Student: What surface of the transcriptional regulator MraZ, from the Microgenomates group, does this antibody Fv cover?

The target is: MFIGQYDHSLEAKGRLSIPKKFRSQLEGGAILSQGLDGCLFLYPKAAWEQLISKLSQLPLTRTDARGFTRALSYGATEVEIDSLGRILMPDYLRQFASITNHCIVAGAVDRIEIWDKSKFEIYTSQINSKREEIAEKLELP

The starting design is: VH: QITLKESGPTLVKPTQTLTLTCTVSGFSLTEDNVHWIRQPPGKALEWLGVILTDGDTDYNAAFMSRLTITKDNSKNQVVLTMNNMDPVDTATYYCAREDKDNYVIDYWGQGTLVTVSS VL: DIQMTQSPSSLSASVGDRVTITCKASQDISYELAWYQQKPGKAPKLLIYDADKRATGVPDRFSGSGYGTDFTFTISSLQPEDIATYFCQQDLGPPYTFGQGTKLEIK

Tutor: It covers strand residues Y6, D7 and H8, a basic helical patch of K20, K21 and R23, and loops around E11 and S83. Numbering is sequential along each chain. All structures and binding effects here are predictions, and experiments might show otherwise.

Student: Each step alters the best design so far, the parent. Heavy N33 hydrogen-bonds to target S83, and heavy Y103 lies against target K20, R23, L84 and G85. What is the net effect of heavy N33D with Y103E?

Tutor: A large predicted loss, so the start remains the parent. No reliable pose emerges. Losing the aromatic ring may be costly, but this step cannot separate the substitutions.

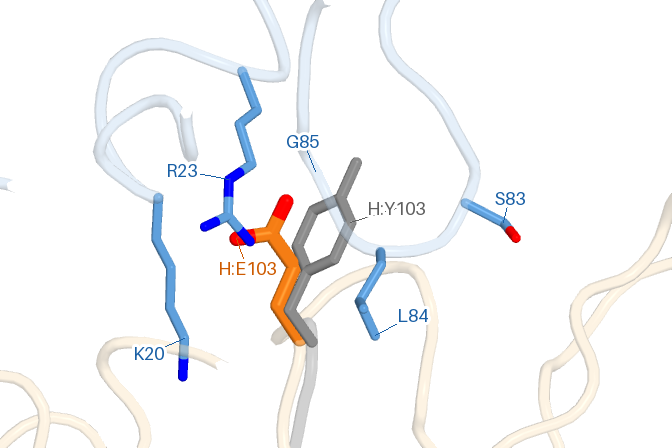
Heavy Y103E is laid onto the parent's pose, with the old side chain gray, the new one orange, and target K20, R23, L84 and G85 blue. Here and below, any dashes link polar atoms that lie close in one sampled model; the description keeps to bonds found in a majority of the models.

Student: Light L92 touches target H8. Does light L92Y gain or lose affinity?

Tutor: It gains predicted affinity and becomes the parent. Tyrosine spans target Y6, D7 and H8, hydrogen-bonding to H8 and the D7 backbone. A broad ring with a polar tip probably suits this strand. Other contacts shift too, with light E32 gaining a salt bridge to target R23.

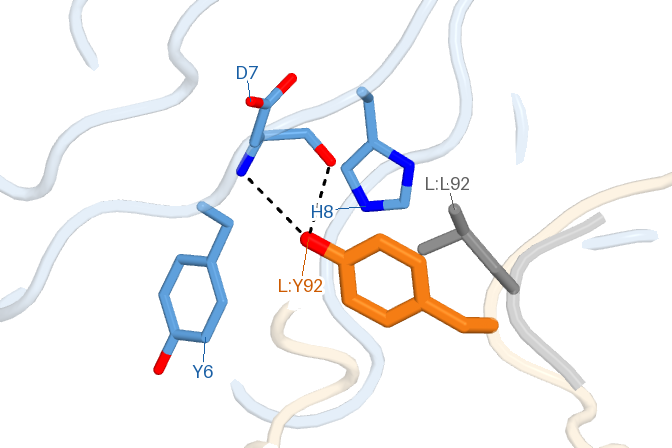
Light L92Y is shown beside target Y6, D7 and H8.

Student: Heavy Y103 still lies between the target's helix and S83 loop, while light Y31 touches target K20 and K21. Judge heavy Y103A with light Y31W: does binding drop?

Tutor: Yes, predicted binding drops sharply, with no dependable pose. Alanine probably leaves a gap, although the larger tryptophan could also be responsible.

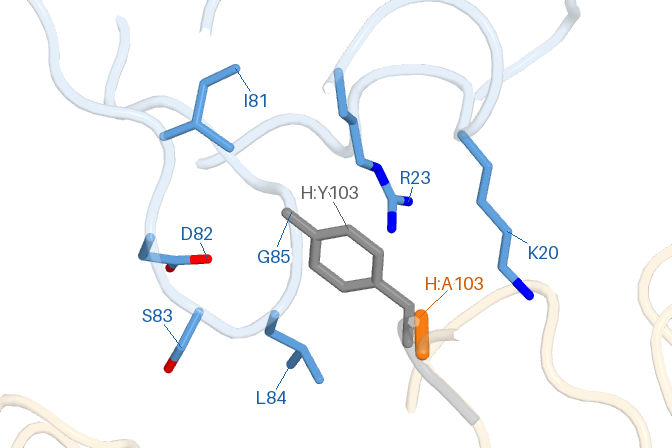
Heavy Y103A is shown with target K20, R23 and I81 through G85.

Student: Light Y92 covers the target strand, and light P94 touches target E11. What is the net result of light Y92P with P94Y?

Tutor: A large loss in modelled binding, and the placement becomes uncertain. Proline removes the ring's contacts, and relocating a proline may reshape light CDR3.

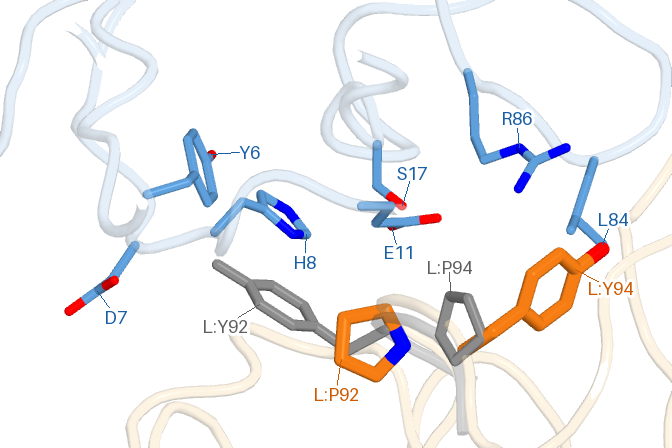
Light Y92P and P94Y are laid onto the parent's pose near target Y6, D7, H8 and E11.

Student: Heavy D56 forms a salt bridge with target R15, and light Y92 hydrogen-bonds to target D7 and H8. Does heavy D56N with light Y92F gain or lose affinity?

Tutor: It loses a great deal in the prediction, leaving no trustworthy pose. Both substitutions roughly preserve shape, which suggests that the charge, the hydroxyl or both matter.

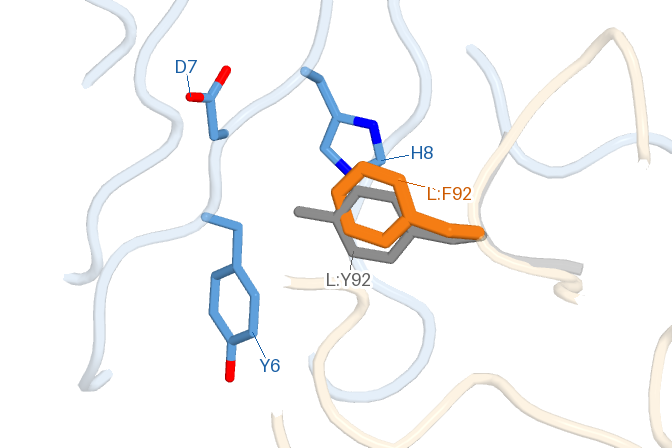
Light Y92F is overlaid on the parent's pose beside target Y6, D7 and H8.

Student: Heavy N33 bonds to target S83, and light Y31 rests against target K20 and K21. Does binding drop with heavy N33D and light Y31D?

Tutor: No, predicted binding holds steady, and the parent stays. Light D31 forms a salt bridge with target K21. Heavy D33 keeps a bond to the target S83 side chain, but backbone hydrogen bonds involving heavy 33 and T53 disappear. Gain and loss may cancel. This tolerance also makes heavy Y103E the likelier culprit earlier.

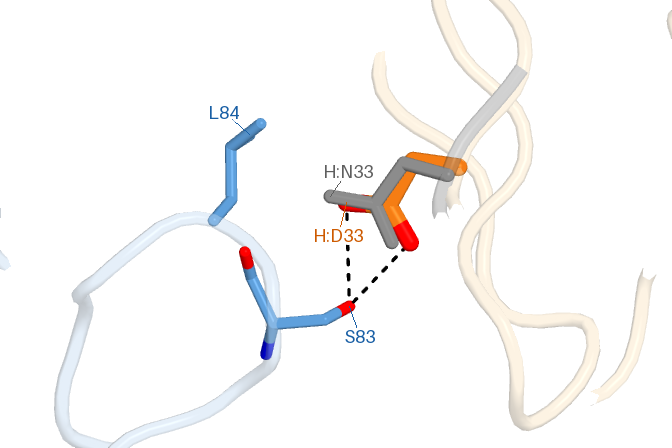
Heavy N33D is shown beside target S83 and L84.

Student: Heavy N102 bonds through its backbone to target K20, and light P94 touches target E11. What is the net effect of heavy N102D with light P94L?

Tutor: A predicted net gain, and both are carried forward. Heavy D102 keeps its bond, while light L94 adds a backbone hydrogen bond to target E11, though light Y92 loses its bond to target H8. Leucine has the backbone NH that proline lacks, which may help, but neither substitution is isolated.

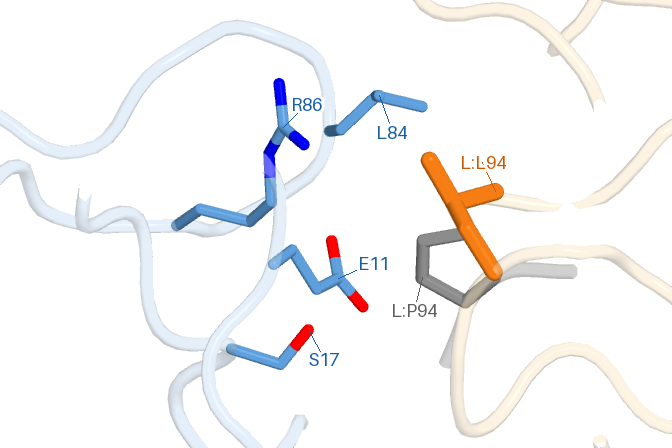
Light P94L is shown with target E11, S17, L84 and R86.

Student: Heavy T53 contacts target S83, and heavy D56 now pairs with target K13 and R15. Does heavy T53F with D56W gain or lose affinity?

Tutor: It loses predicted affinity heavily, and no pose is convincing. The big rings may crowd the target loops, and tryptophan cannot replace the salt bridges.

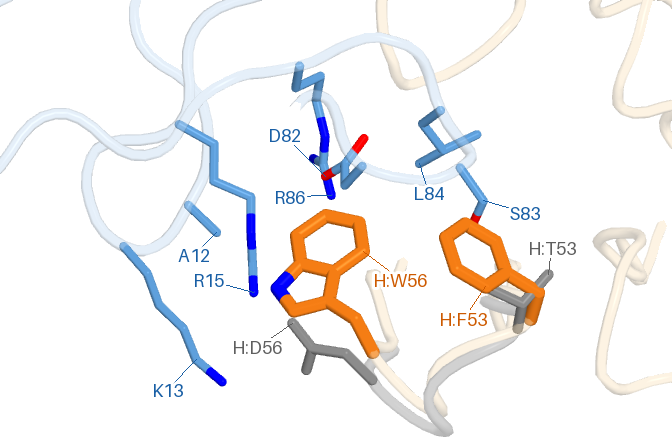
Heavy T53F and D56W are laid onto the parent's pose near target K13, R15 and S83.

Student: Light S30 touches target Y6, and light D50 forms a salt bridge with target K20. Judge light S30M with D50Q: does binding drop?

Tutor: Yes, computed binding drops. Methionine still touches target Y6, but glutamine only grazes K20, and light E32 switches its salt bridge from target R23 to K20. The lost charge is a plausible cause, though methionine may contribute.

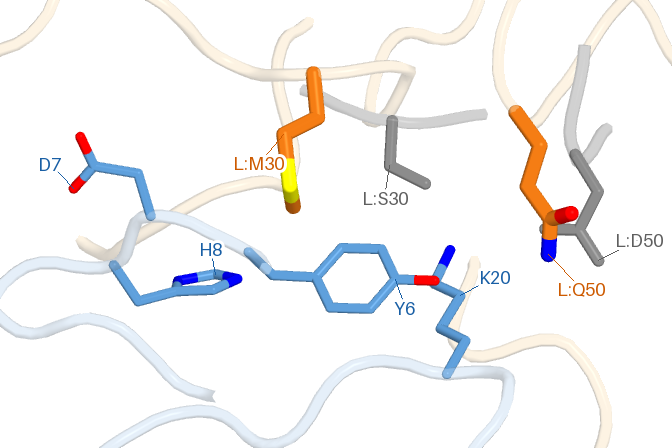
Light S30M and D50Q are shown with target Y6, D7, H8 and K20.

Student: In the parent, light E32 pairs with target R23 and bonds to the K20 backbone. What is the net effect of light E32T?

Tutor: Essentially none is predicted, so glutamate stays. Threonine rests against target K20 but loses both polar interactions. Perhaps they barely repay the cost of taking glutamate out of water.

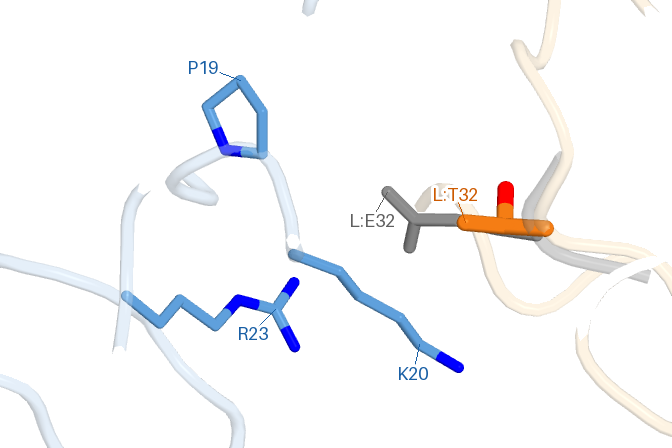
Light E32T is shown near target P19, K20 and R23.

Student: Heavy E98 brushes target S83 and L84, while light Y31 contacts target K20 and the K21 backbone. Does heavy E98Q with light Y31D gain or lose affinity?

Tutor: It gains predicted affinity and becomes the parent. Light D31 forms a salt bridge with target K21, and light Y92 regains its bond to target H8. Glutamine may remove a poorly compensated charge. Light Y31D brings no gain alongside heavy N33D in an earlier parent, so credit remains unresolved.

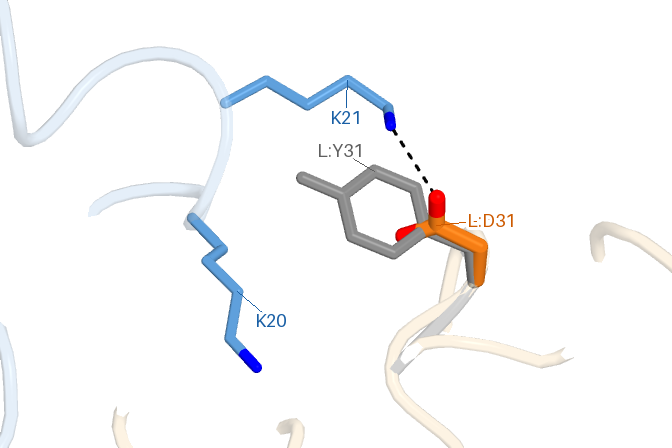
Light Y31D is shown beside target K20 and K21.

Student: Heavy L52 sits against target D82 and L84. Does binding drop with heavy L52Y?

Tutor: Yes, modelled binding drops steeply, with no reliable pose. This lone substitution suggests a snug site that fits leucine but not a longer, rigid ring.

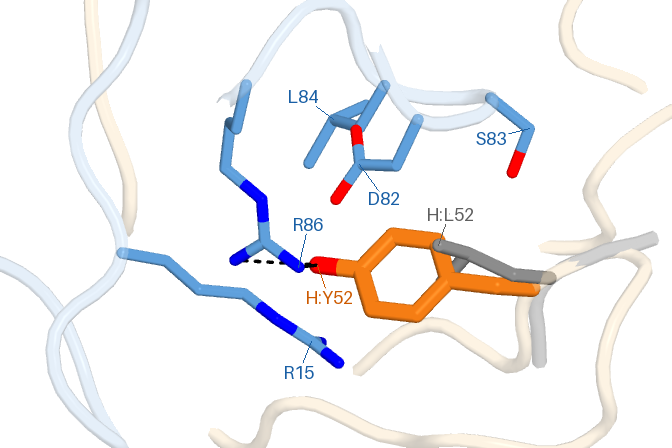
Heavy L52Y is shown among target R15, D82, S83, L84 and R86.

Student: Heavy Q98 only skims target L84. What is the net effect of heavy Q98V?

Tutor: A predicted net loss. Valine makes no lasting target contact, and light Y92 loses its contact with target Y6. Branching might disturb heavy CDR3, but the contacts explain little.

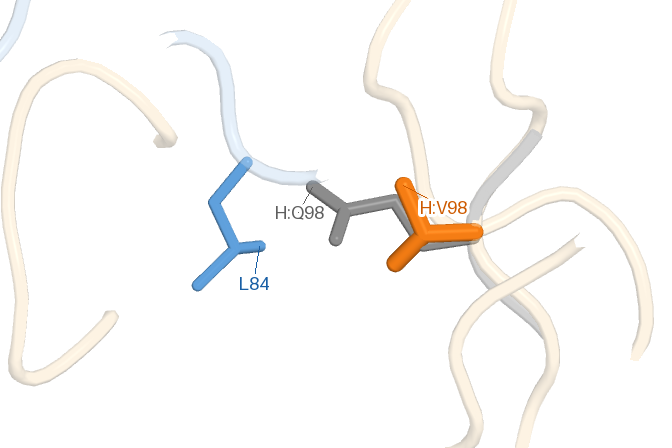
Heavy Q98V is shown near target L84.

Student: Heavy D102 has a backbone hydrogen bond to target K20. Does heavy D102R gain or lose affinity?

Tutor: Neither, by prediction, so aspartate stays. The backbone bond survives the charge reversal. This side chain apparently matters little, which points toward light P94L as the source of their shared gain.

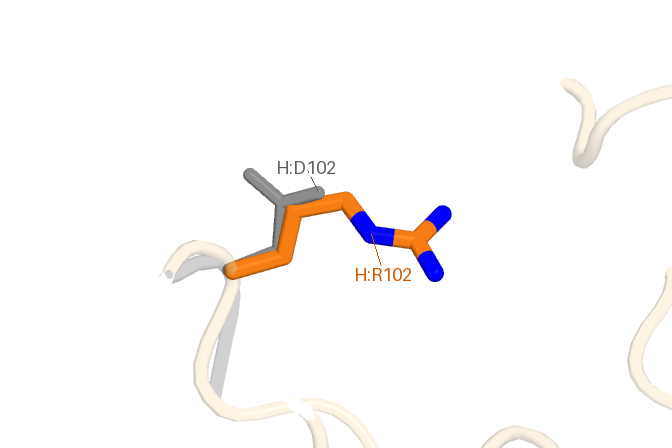
Heavy D102R is shown with no target residue close enough to draw.

Student: Light D91 forms a salt bridge with target K20. Judge light D91E: does binding drop?

Tutor: No, it is expected to hold steady, and the parent stays. Glutamate loses the bridge and scarcely contacts target K20. Light D50, which also pairs with that lysine, may cushion the loss.

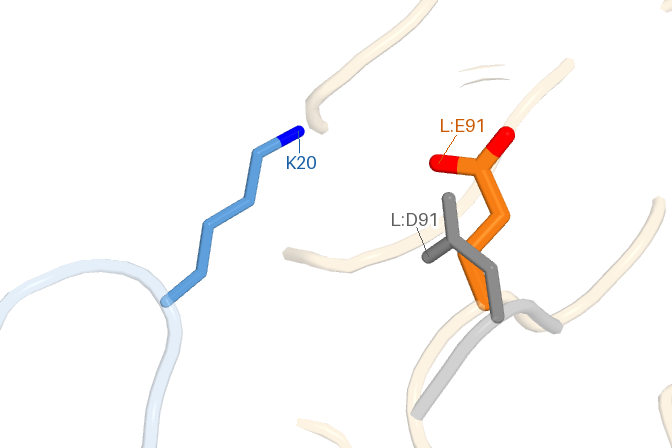
Light D91E is shown beside target K20.

Student: Which design comes out best overall?

Tutor: The one with heavy E98Q and N102D plus light Y31D, L92Y and P94L. It is predicted to bind far better than the start, with a confidently modelled interface.

Its sequence is: VH: QITLKESGPTLVKPTQTLTLTCTVSGFSLTEDNVHWIRQPPGKALEWLGVILTDGDTDYNAAFMSRLTITKDNSKNQVVLTMNNMDPVDTATYYCARQDKDDYVIDYWGQGTLVTVSS VL: DIQMTQSPSSLSASVGDRVTITCKASQDISDELAWYQQKPGKAPKLLIYDADKRATGVPDRFSGSGYGTDFTFTISSLQPEDIATYFCQQDYGLPYTFGQGTKLEIK

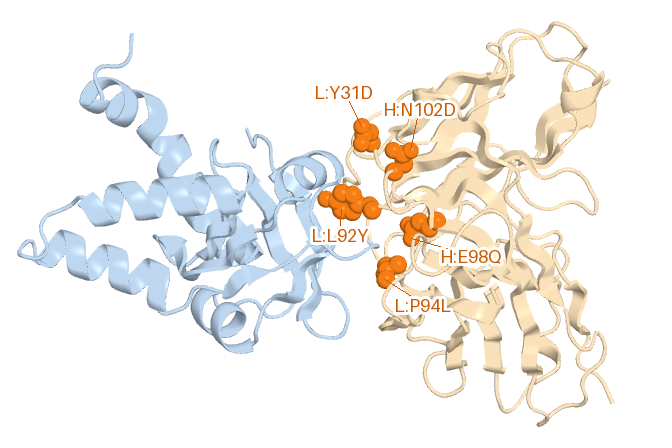
The final complex shows the target pale blue, the binder pale orange, and side chains that differ from the start as orange spheres.

Student: What does this target want from a binder?

Tutor: The predictions favor tyrosine at light 92 along target Y6 to H8, tyrosine at heavy 103 between the helix and the S83 loop, and leucine at heavy 52 against target D82 and L84. Small polar residues at heavy 33 and 53 hold target S83, while light 94 seems to benefit from an available backbone NH near target E11.

They also favor acids facing the target's basic residues: heavy D56 at K13 and R15, light D50 at K20, and light D31 at K21, though that evidence comes from paired substitutions. Glutamine is preferred over valine at heavy 98, while heavy 102 and light 32 and 91 tolerate the alternatives tried. The predictions argue against bulky aromatics in heavy CDR2, replacing either key tyrosine, and neutralizing heavy D56 or light D50.